The target is the antibiotic biosynthesis monooxygenase of Nonomuraea jabiensis.

Target sequence: MIVRTWTGRVPIRHAAAFARHLQATGAAECATVPGCLGSRTVRTEIDGWVEFRFISRWQSWEAIGLFAGPDIGKAVLYPGDEAYELRASATVEHEEIET

Starting minibinder: SEEKKRRLIEILREQIAVVKDPIKRQRLEDRLALAEQVGPGPGAEEELRAIARVLKARLRRWLAAGEASALRAIREVERIQ

Structure prediction before any mutation:
Amino acid sequence: MIVRTWTGRVPIRHAAAFARHLQATGAAECATVPGCLGSRTVRTEIDGWVEFRFISRWQSWEAIGLFAGPDIGKAVLYPGDEAYELRASATVEHEEIET
Amino acid sequence: SEEKKRRLIEILREQIAVVKDPIKRQRLEDRLALAEQVGPGPGAEEELRAIARVLKARLRRWLAAGEASALRAIREVERIQ
């Protein structure tokens, strides 16, 4: 099992709207991909920003590739991300968990 | 199959040519690269089917959000399924 973590920050005033945007974009798309085991979002307030960690679970590296494309370390971008003053990590972290 | 791979690549290239949003275009180029990387042999058809399935789901979401060009591409993907 592989855990994929995307990180991004928005100003507090945009946090609620961005949470809904993330559910309609990244979360909804992950759910359509064969081998996606689910996702969750964690929020942390940091100095006037809300940091979102979007955490998805995957059966295989191949399944992650179906979602993210050939460069799985890159963040997946969605139309409309720019409306929230989003500051996102360009890279995504992965952790392989043996089962 | 090589024919399914060829048809999927054609669909992707045609959609890339008409989509104006640079984020959508990059997402399609990433999908095209996945299709091009499918090698011959056992499992190629299943890989192409998975790539096409994810593409179709994405196109349906784009169509619902106003990307009218996605309709023709959806129909073409369904023909190779």

All structures and binding effects here are predicted by computation, not measured in a laboratory.

What happens when the binder takes V19A, I23S and L34Q together? The variant is predicted to impair binding severely, and the starting design remains the baseline. In that design, Ile23 rests on the target's Leu77, Tyr78 and Pro79, Leu34 covers its Gly65, Gly69 and Pro70, and Val19 has no lasting contact. The variant cannot be placed reliably on the target. Polar replacements may suit these largely nonpolar patches poorly, but no single edit can be blamed.

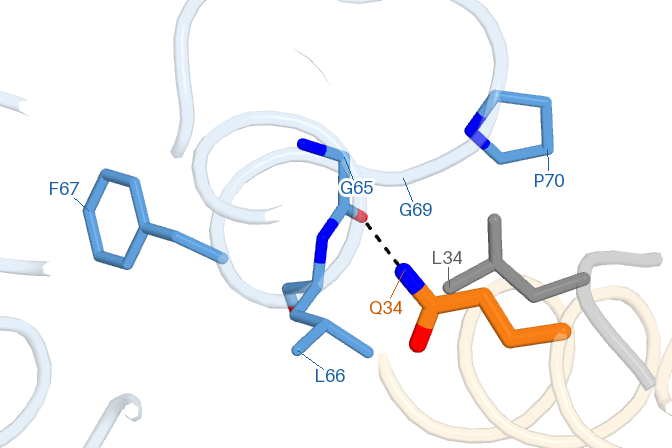
L34Q near Gly65, Leu66, Gly69 and Pro70, with the old side chain in gray, the new one in orange and target residues in blue. These views use one predicted model apiece and draw its polar contacts as dashes; the text counts only contacts that most of the models share.

How do K24H, E47K and A68E fare? They are predicted to improve binding, and this variant becomes the baseline. His24 lies against the target's Pro79 as lysine did, Lys47 newly grazes its Glu62, and position 68 stays out of contact. Elsewhere, the binder's Asp30 reaches target Pro70 and Arg58 hydrogen-bonds to the target's Phe67 backbone, while Arg27 loses its hold on target Val76 and Leu77. Reversing a negative charge near Glu62 plausibly helps, though it is not tested alone.

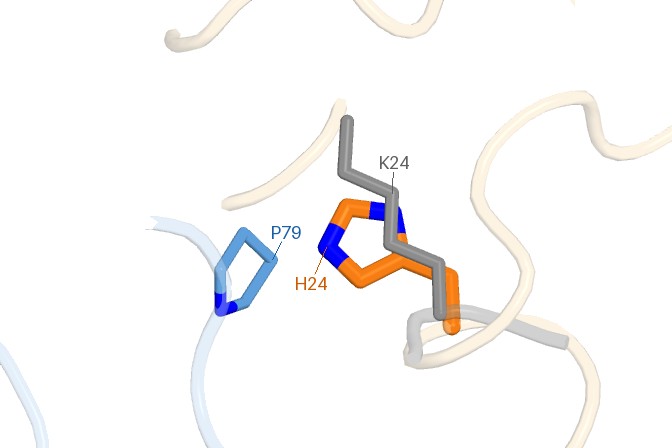
K24H beside the target's Pro79.

What about H24Y, R27I and R58N? Predicted binding is sharply impaired, so the baseline stands. Both arginines formed salt bridges with the target's Glu29. Ile27 only brushes target Leu77, while the short, neutral Asn58 hydrogen-bonds to Glu29 but misses the Phe67 backbone. Tyr24 keeps the Pro79 contact. The binder's Arg31 takes over bonds to Glu29 and Phe67, apparently without making up the loss.

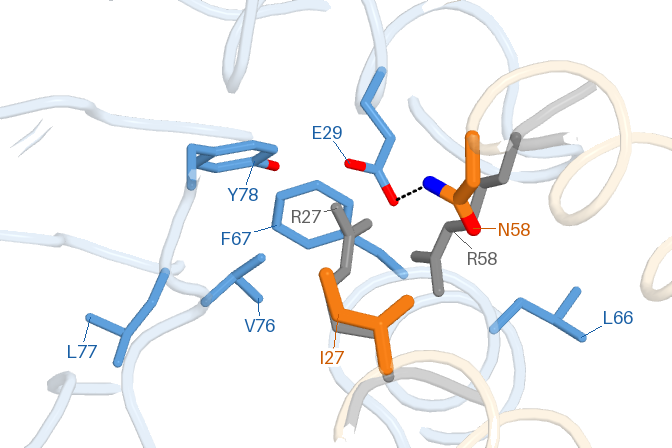
R58N and R27I, with the target's Glu29, Phe67 and Leu77.

Does the combination of I23F, H24V and R58L change things? It is predicted to impair binding greatly and is dropped. Phe23 and Val24 touch the same target residues as their predecessors. Leu58, however, can form neither the salt bridge to target Glu29 nor the hydrogen bond to the Phe67 backbone. That is the most visible loss, although the other edits may contribute.

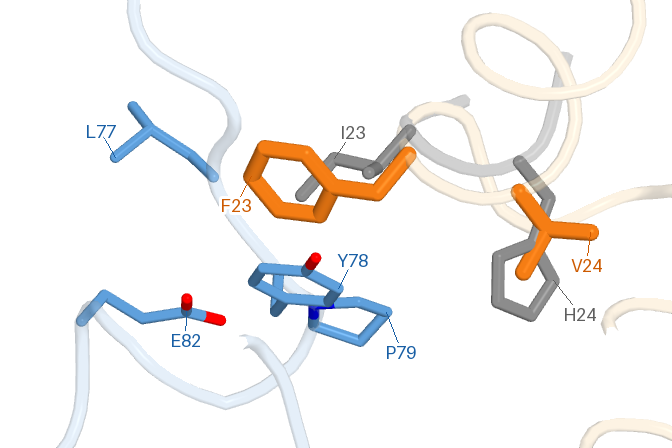
I23F and H24V by the target's Leu77, Tyr78 and Pro79.

What does A33P do alone? This one edit is predicted to impair binding heavily, and it is not kept. Proline sits more fully against the target's Pro70 than alanine did, but the binder's Asp30 and Leu34 lose that residue, and Ala50 loses target Leu66. Proline lacks the backbone NH that a helix needs, so it probably distorts the binder's second helix.

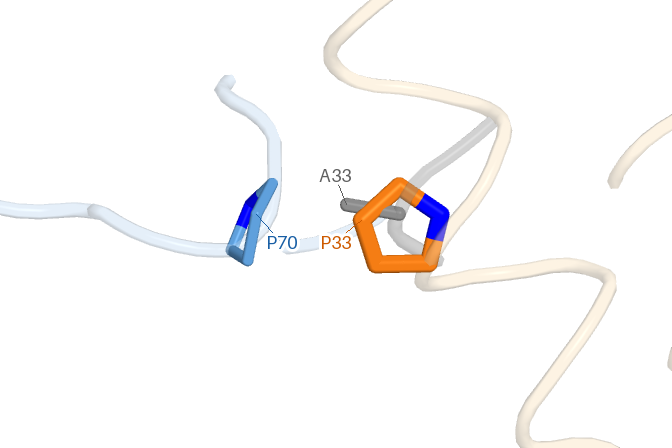
A33P next to the target's Pro70.

And R53A? Predicted binding is essentially unchanged, as is the baseline. Arg53, on the binder's third helix, leans on the target's Pro34, and alanine gives up that contact. It seems to be worth little.

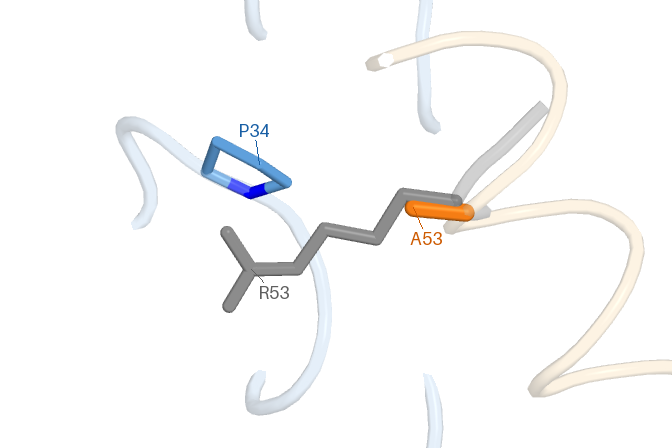
R53A and the target's Pro34.

Where do D30V, V54F and R58F lead? They are predicted to impair binding drastically and are set aside. In the baseline, Asp30 touches the target's Pro70, Val54 meets its Val33, and Arg58 bonds to its Glu29 and Phe67. No dependable binding position emerges for the variant. The added rings may crowd the interface while a salt bridge is lost, but the causes cannot be separated.

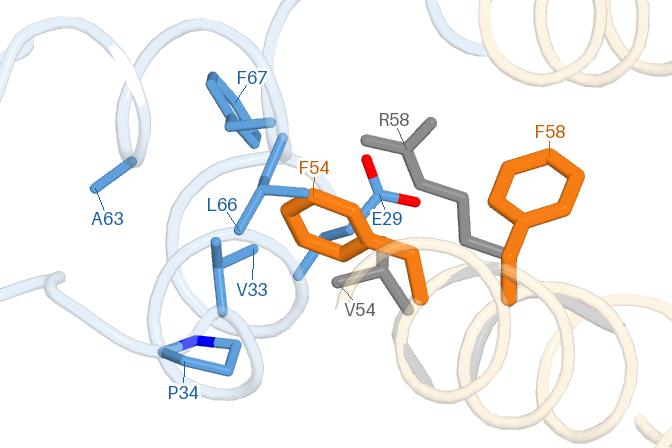
V54F and R58F, laid onto the earlier design's pose, near the target's Glu29, Val33, Leu66 and Phe67.

What follows from H24Q, L34R and A50L? A large impairment of binding is predicted, and the baseline holds. The original residues touch the target's Pro79, its Gly65, Gly69 and Pro70, and its Leu66, respectively. The variant's placement is too uncertain to give new contacts. Arginine may be a poor match for an uncharged patch, and leucine may be too large for the space alanine occupied.

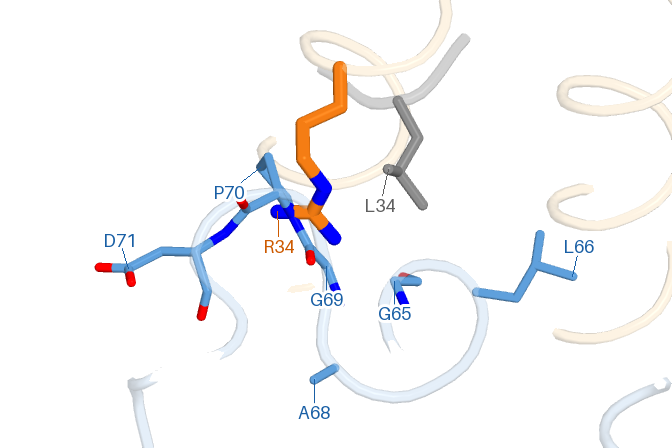
L34R, laid onto the earlier design's pose, by the target's Gly65, Gly69 and Pro70.

How does the binder respond to V54H? The edit is predicted to impair binding substantially and is discarded. Histidine keeps valine's contact with the target's Val33, adds one with Glu29 and hydrogen-bonds to the Leu66 backbone. Meanwhile, the binder's Arg61 loses its bond to the target's Ala24 backbone. Extra contacts need not mean a better fit: a bulky polar ring is probably costly to bury here.

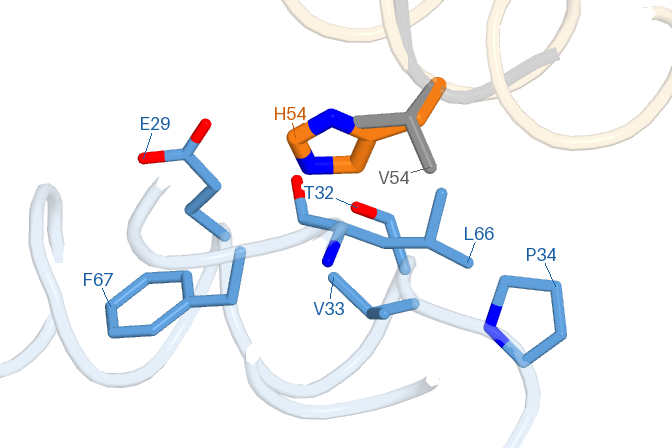
V54H among the target's Glu29, Val33 and Leu66.

What comes of H24Y, Q26N and I51V? Binding is predicted to be strongly impaired, so none is carried forward. Tyr24 still meets the target's Pro79, and Asn26 and Val51 skim its Lys74 and Leu66, much as before. The contacts do not explain the result.

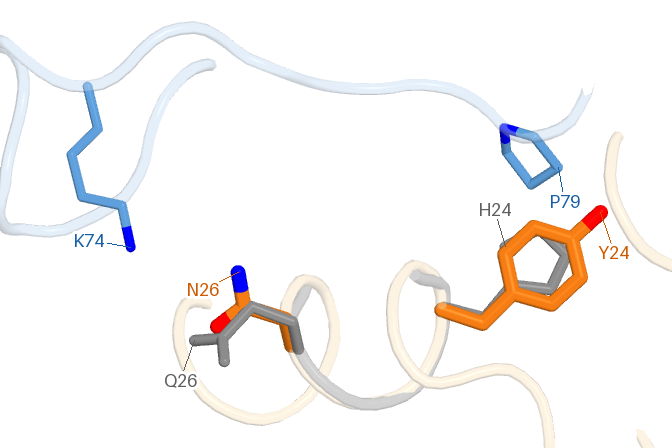
H24Y and Q26N, with the target's Pro79 and Lys74.

What is the effect of D21E, A33V and E46R? The trio is predicted to improve binding and joins the baseline. Position 46 had no stable contact, but arginine there forms a salt bridge with the target's Glu62. Val33 settles against target Pro70, which alanine only grazed, and Glu21, in a binder loop, keeps the Pro79 contact. Better charge pairing and a fuller nonpolar fit may outweigh the contacts that Ile23 loses with target Leu77 and Leu34 with target Gly65.

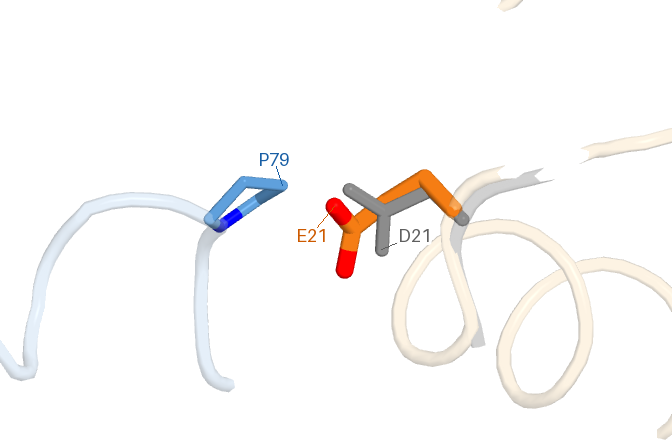
D21E beside the target's Pro79.

How about R27L, I51Q and R58K? These edits are predicted to impair binding and are left behind. Leu27 gives up the salt bridge to the target's Glu29 and the contact with its Val76. Lys58 keeps its own bridge to Glu29 but loses the Phe67 backbone bond, while Gln51 sits closer on target Leu66. A positive charge at position 58 is apparently not enough to offset these losses.

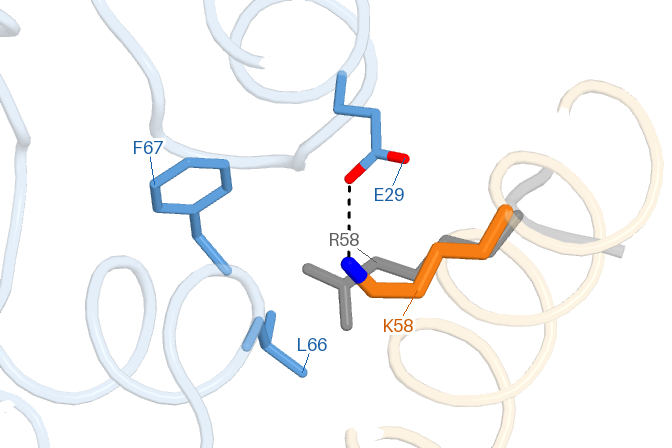
R58K, with the target's Glu29, Leu66 and Phe67.

Do E36R, R53T and I80L matter? Predicted binding hardly moves, and the baseline stays. Binder positions 36 and 80 have no lasting target contact before or after, and Thr53 only just reaches the target's Pro34.

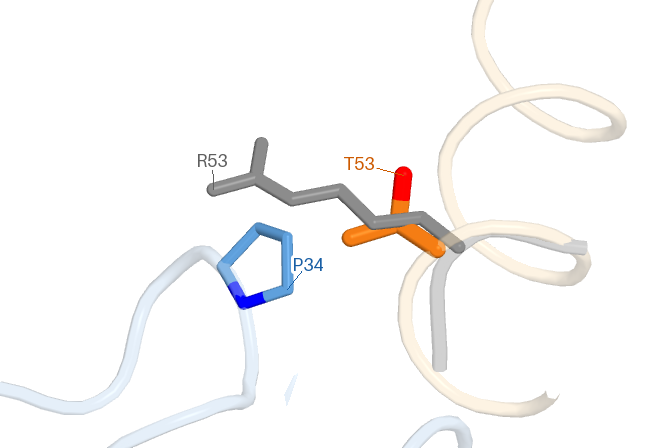
R53T near the target's Pro34.

What do D30E, R53L and R58Y bring? The prediction is for about the same binding, so they are not adopted. Glu30 and Leu53 preserve the contacts with the target's Pro70 and Pro34. Tyr58 loses the salt bridge but still lies against target Glu29 and hydrogen-bonds to the Phe67 backbone. The asparagine, leucine and lysine tried here all lacked that bond, which hints that it matters, though each came with other edits.

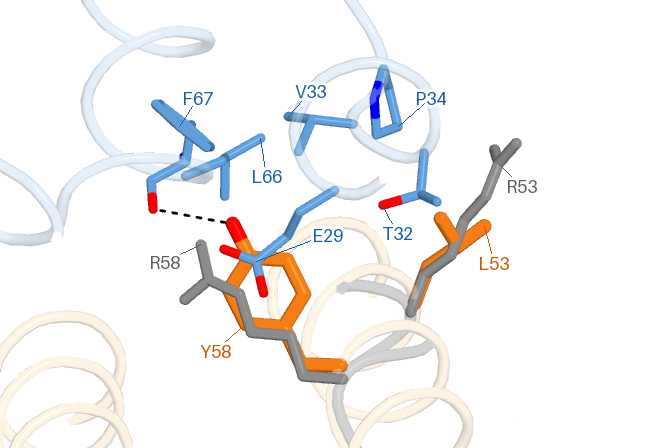
R58Y and R53L, with the target's Glu29, Pro34 and Phe67.

What does R53T do by itself? It leaves predicted binding about level and the baseline intact. Threonine has no stable contact with the target's Pro34, again suggesting that arginine's contact there is dispensable.

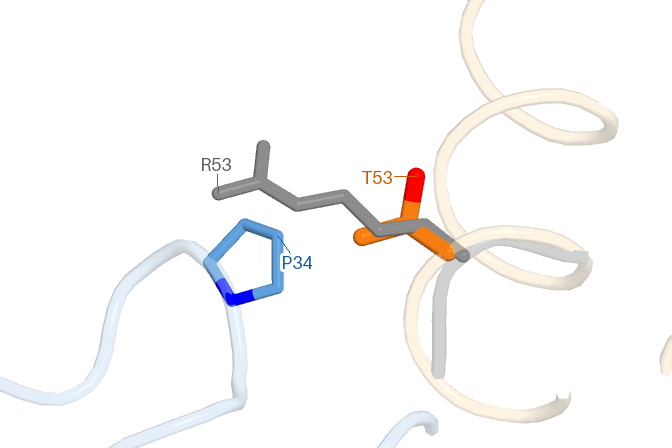
R53T and the target's Pro34.

What happens with K4L, E21D and H24L? No real change in binding is predicted, and the baseline is retained. Position 4, on the binder's first helix, stays off the interface. Asp21 touches the target's Pro79 more lightly than glutamate did, while Leu24 covers it as histidine did, so histidine does not appear essential.

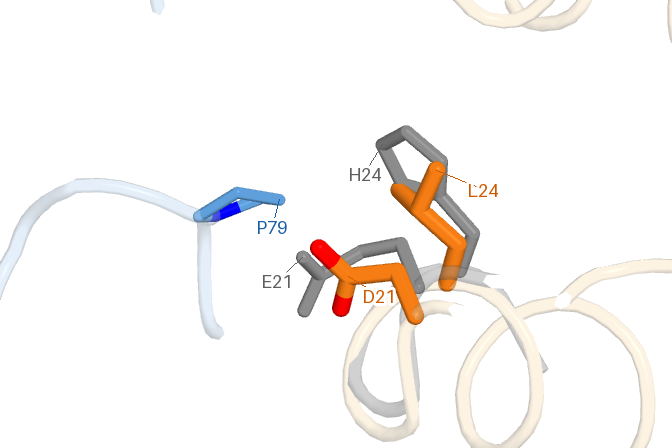
H24L and E21D around the target's Pro79.

What is the result of R31L? It is predicted to improve binding and becomes the baseline. Arg31 hydrogen-bonded to the target's Leu66 backbone, whereas leucine makes only glancing contact with that residue. Nearby, the binder's Arg27 gains a bond to the target's Phe67 backbone, Asp30 reaches target Gly69, and Leu34 shifts from Gly69 to Leu66. Arg61 loses a salt bridge to target Glu29. Removing one arginine from a crowded cluster may let its neighbors settle better.

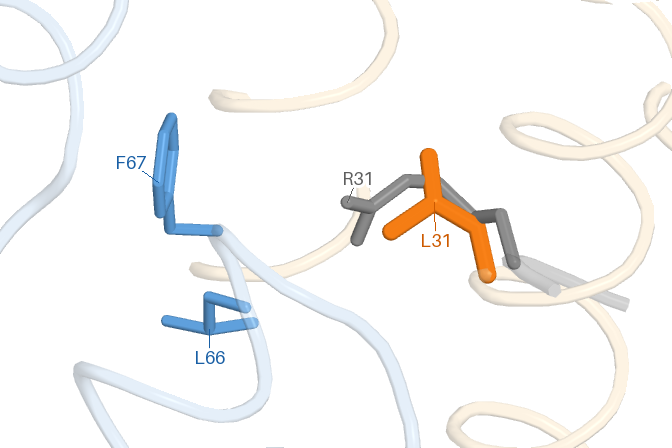
R31L by the target's Leu66 and Phe67.

This variant is the best overall, carrying D21E, K24H, R31L, A33V, E46R, E47K and A68E. Its interface is modelled with confidence, and it is predicted to bind far better than the starting design.

Final sequence: SEEKKRRLIEILREQIAVVKEPIHRQRLEDLLVLAEQVGPGPGAERKLRAIARVLKARLRRWLAAGEESALRAIREVERIQ

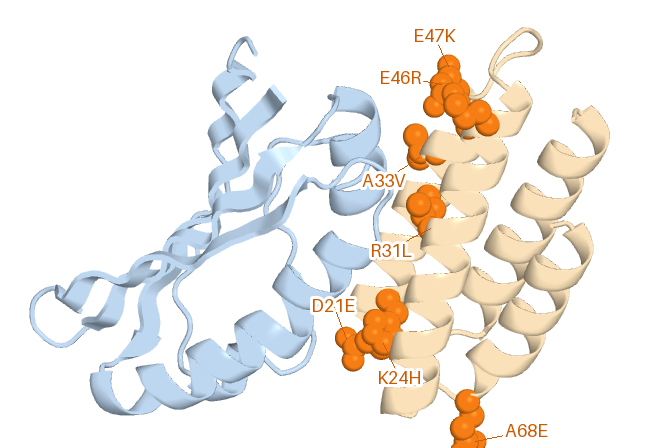
The final complex, with the target in pale blue, the binder in pale orange and side chains that differ from the start as orange spheres.

For this target, the predictions favor positive charge facing its Glu29 and Glu62. The binder's Arg27 and Arg58 pair with Glu29 and also bond to the backbone at Phe67, though tyrosine at 58 is tolerated in one combination. Arg46 and Lys47 face Glu62, and Arg61 bonds to the target's Ala24 backbone.

Elsewhere they favor nonpolar side chains of modest size: Ile23 against the target's Tyr78 and Pro79, Val33 and Leu34 over its Pro70, and Ala50 and Val54 on its Leu66. Leucine is preferred to arginine at binder position 31, while position 53 accepts varied side chains. The predictions argue against proline at 33 and histidine at 54. Less certainly, because the edits came in groups, they also discourage polar residues at 23 and 34, added bulk at 50, and replacements at 27 or 58 that give up the arginines' polar bonds.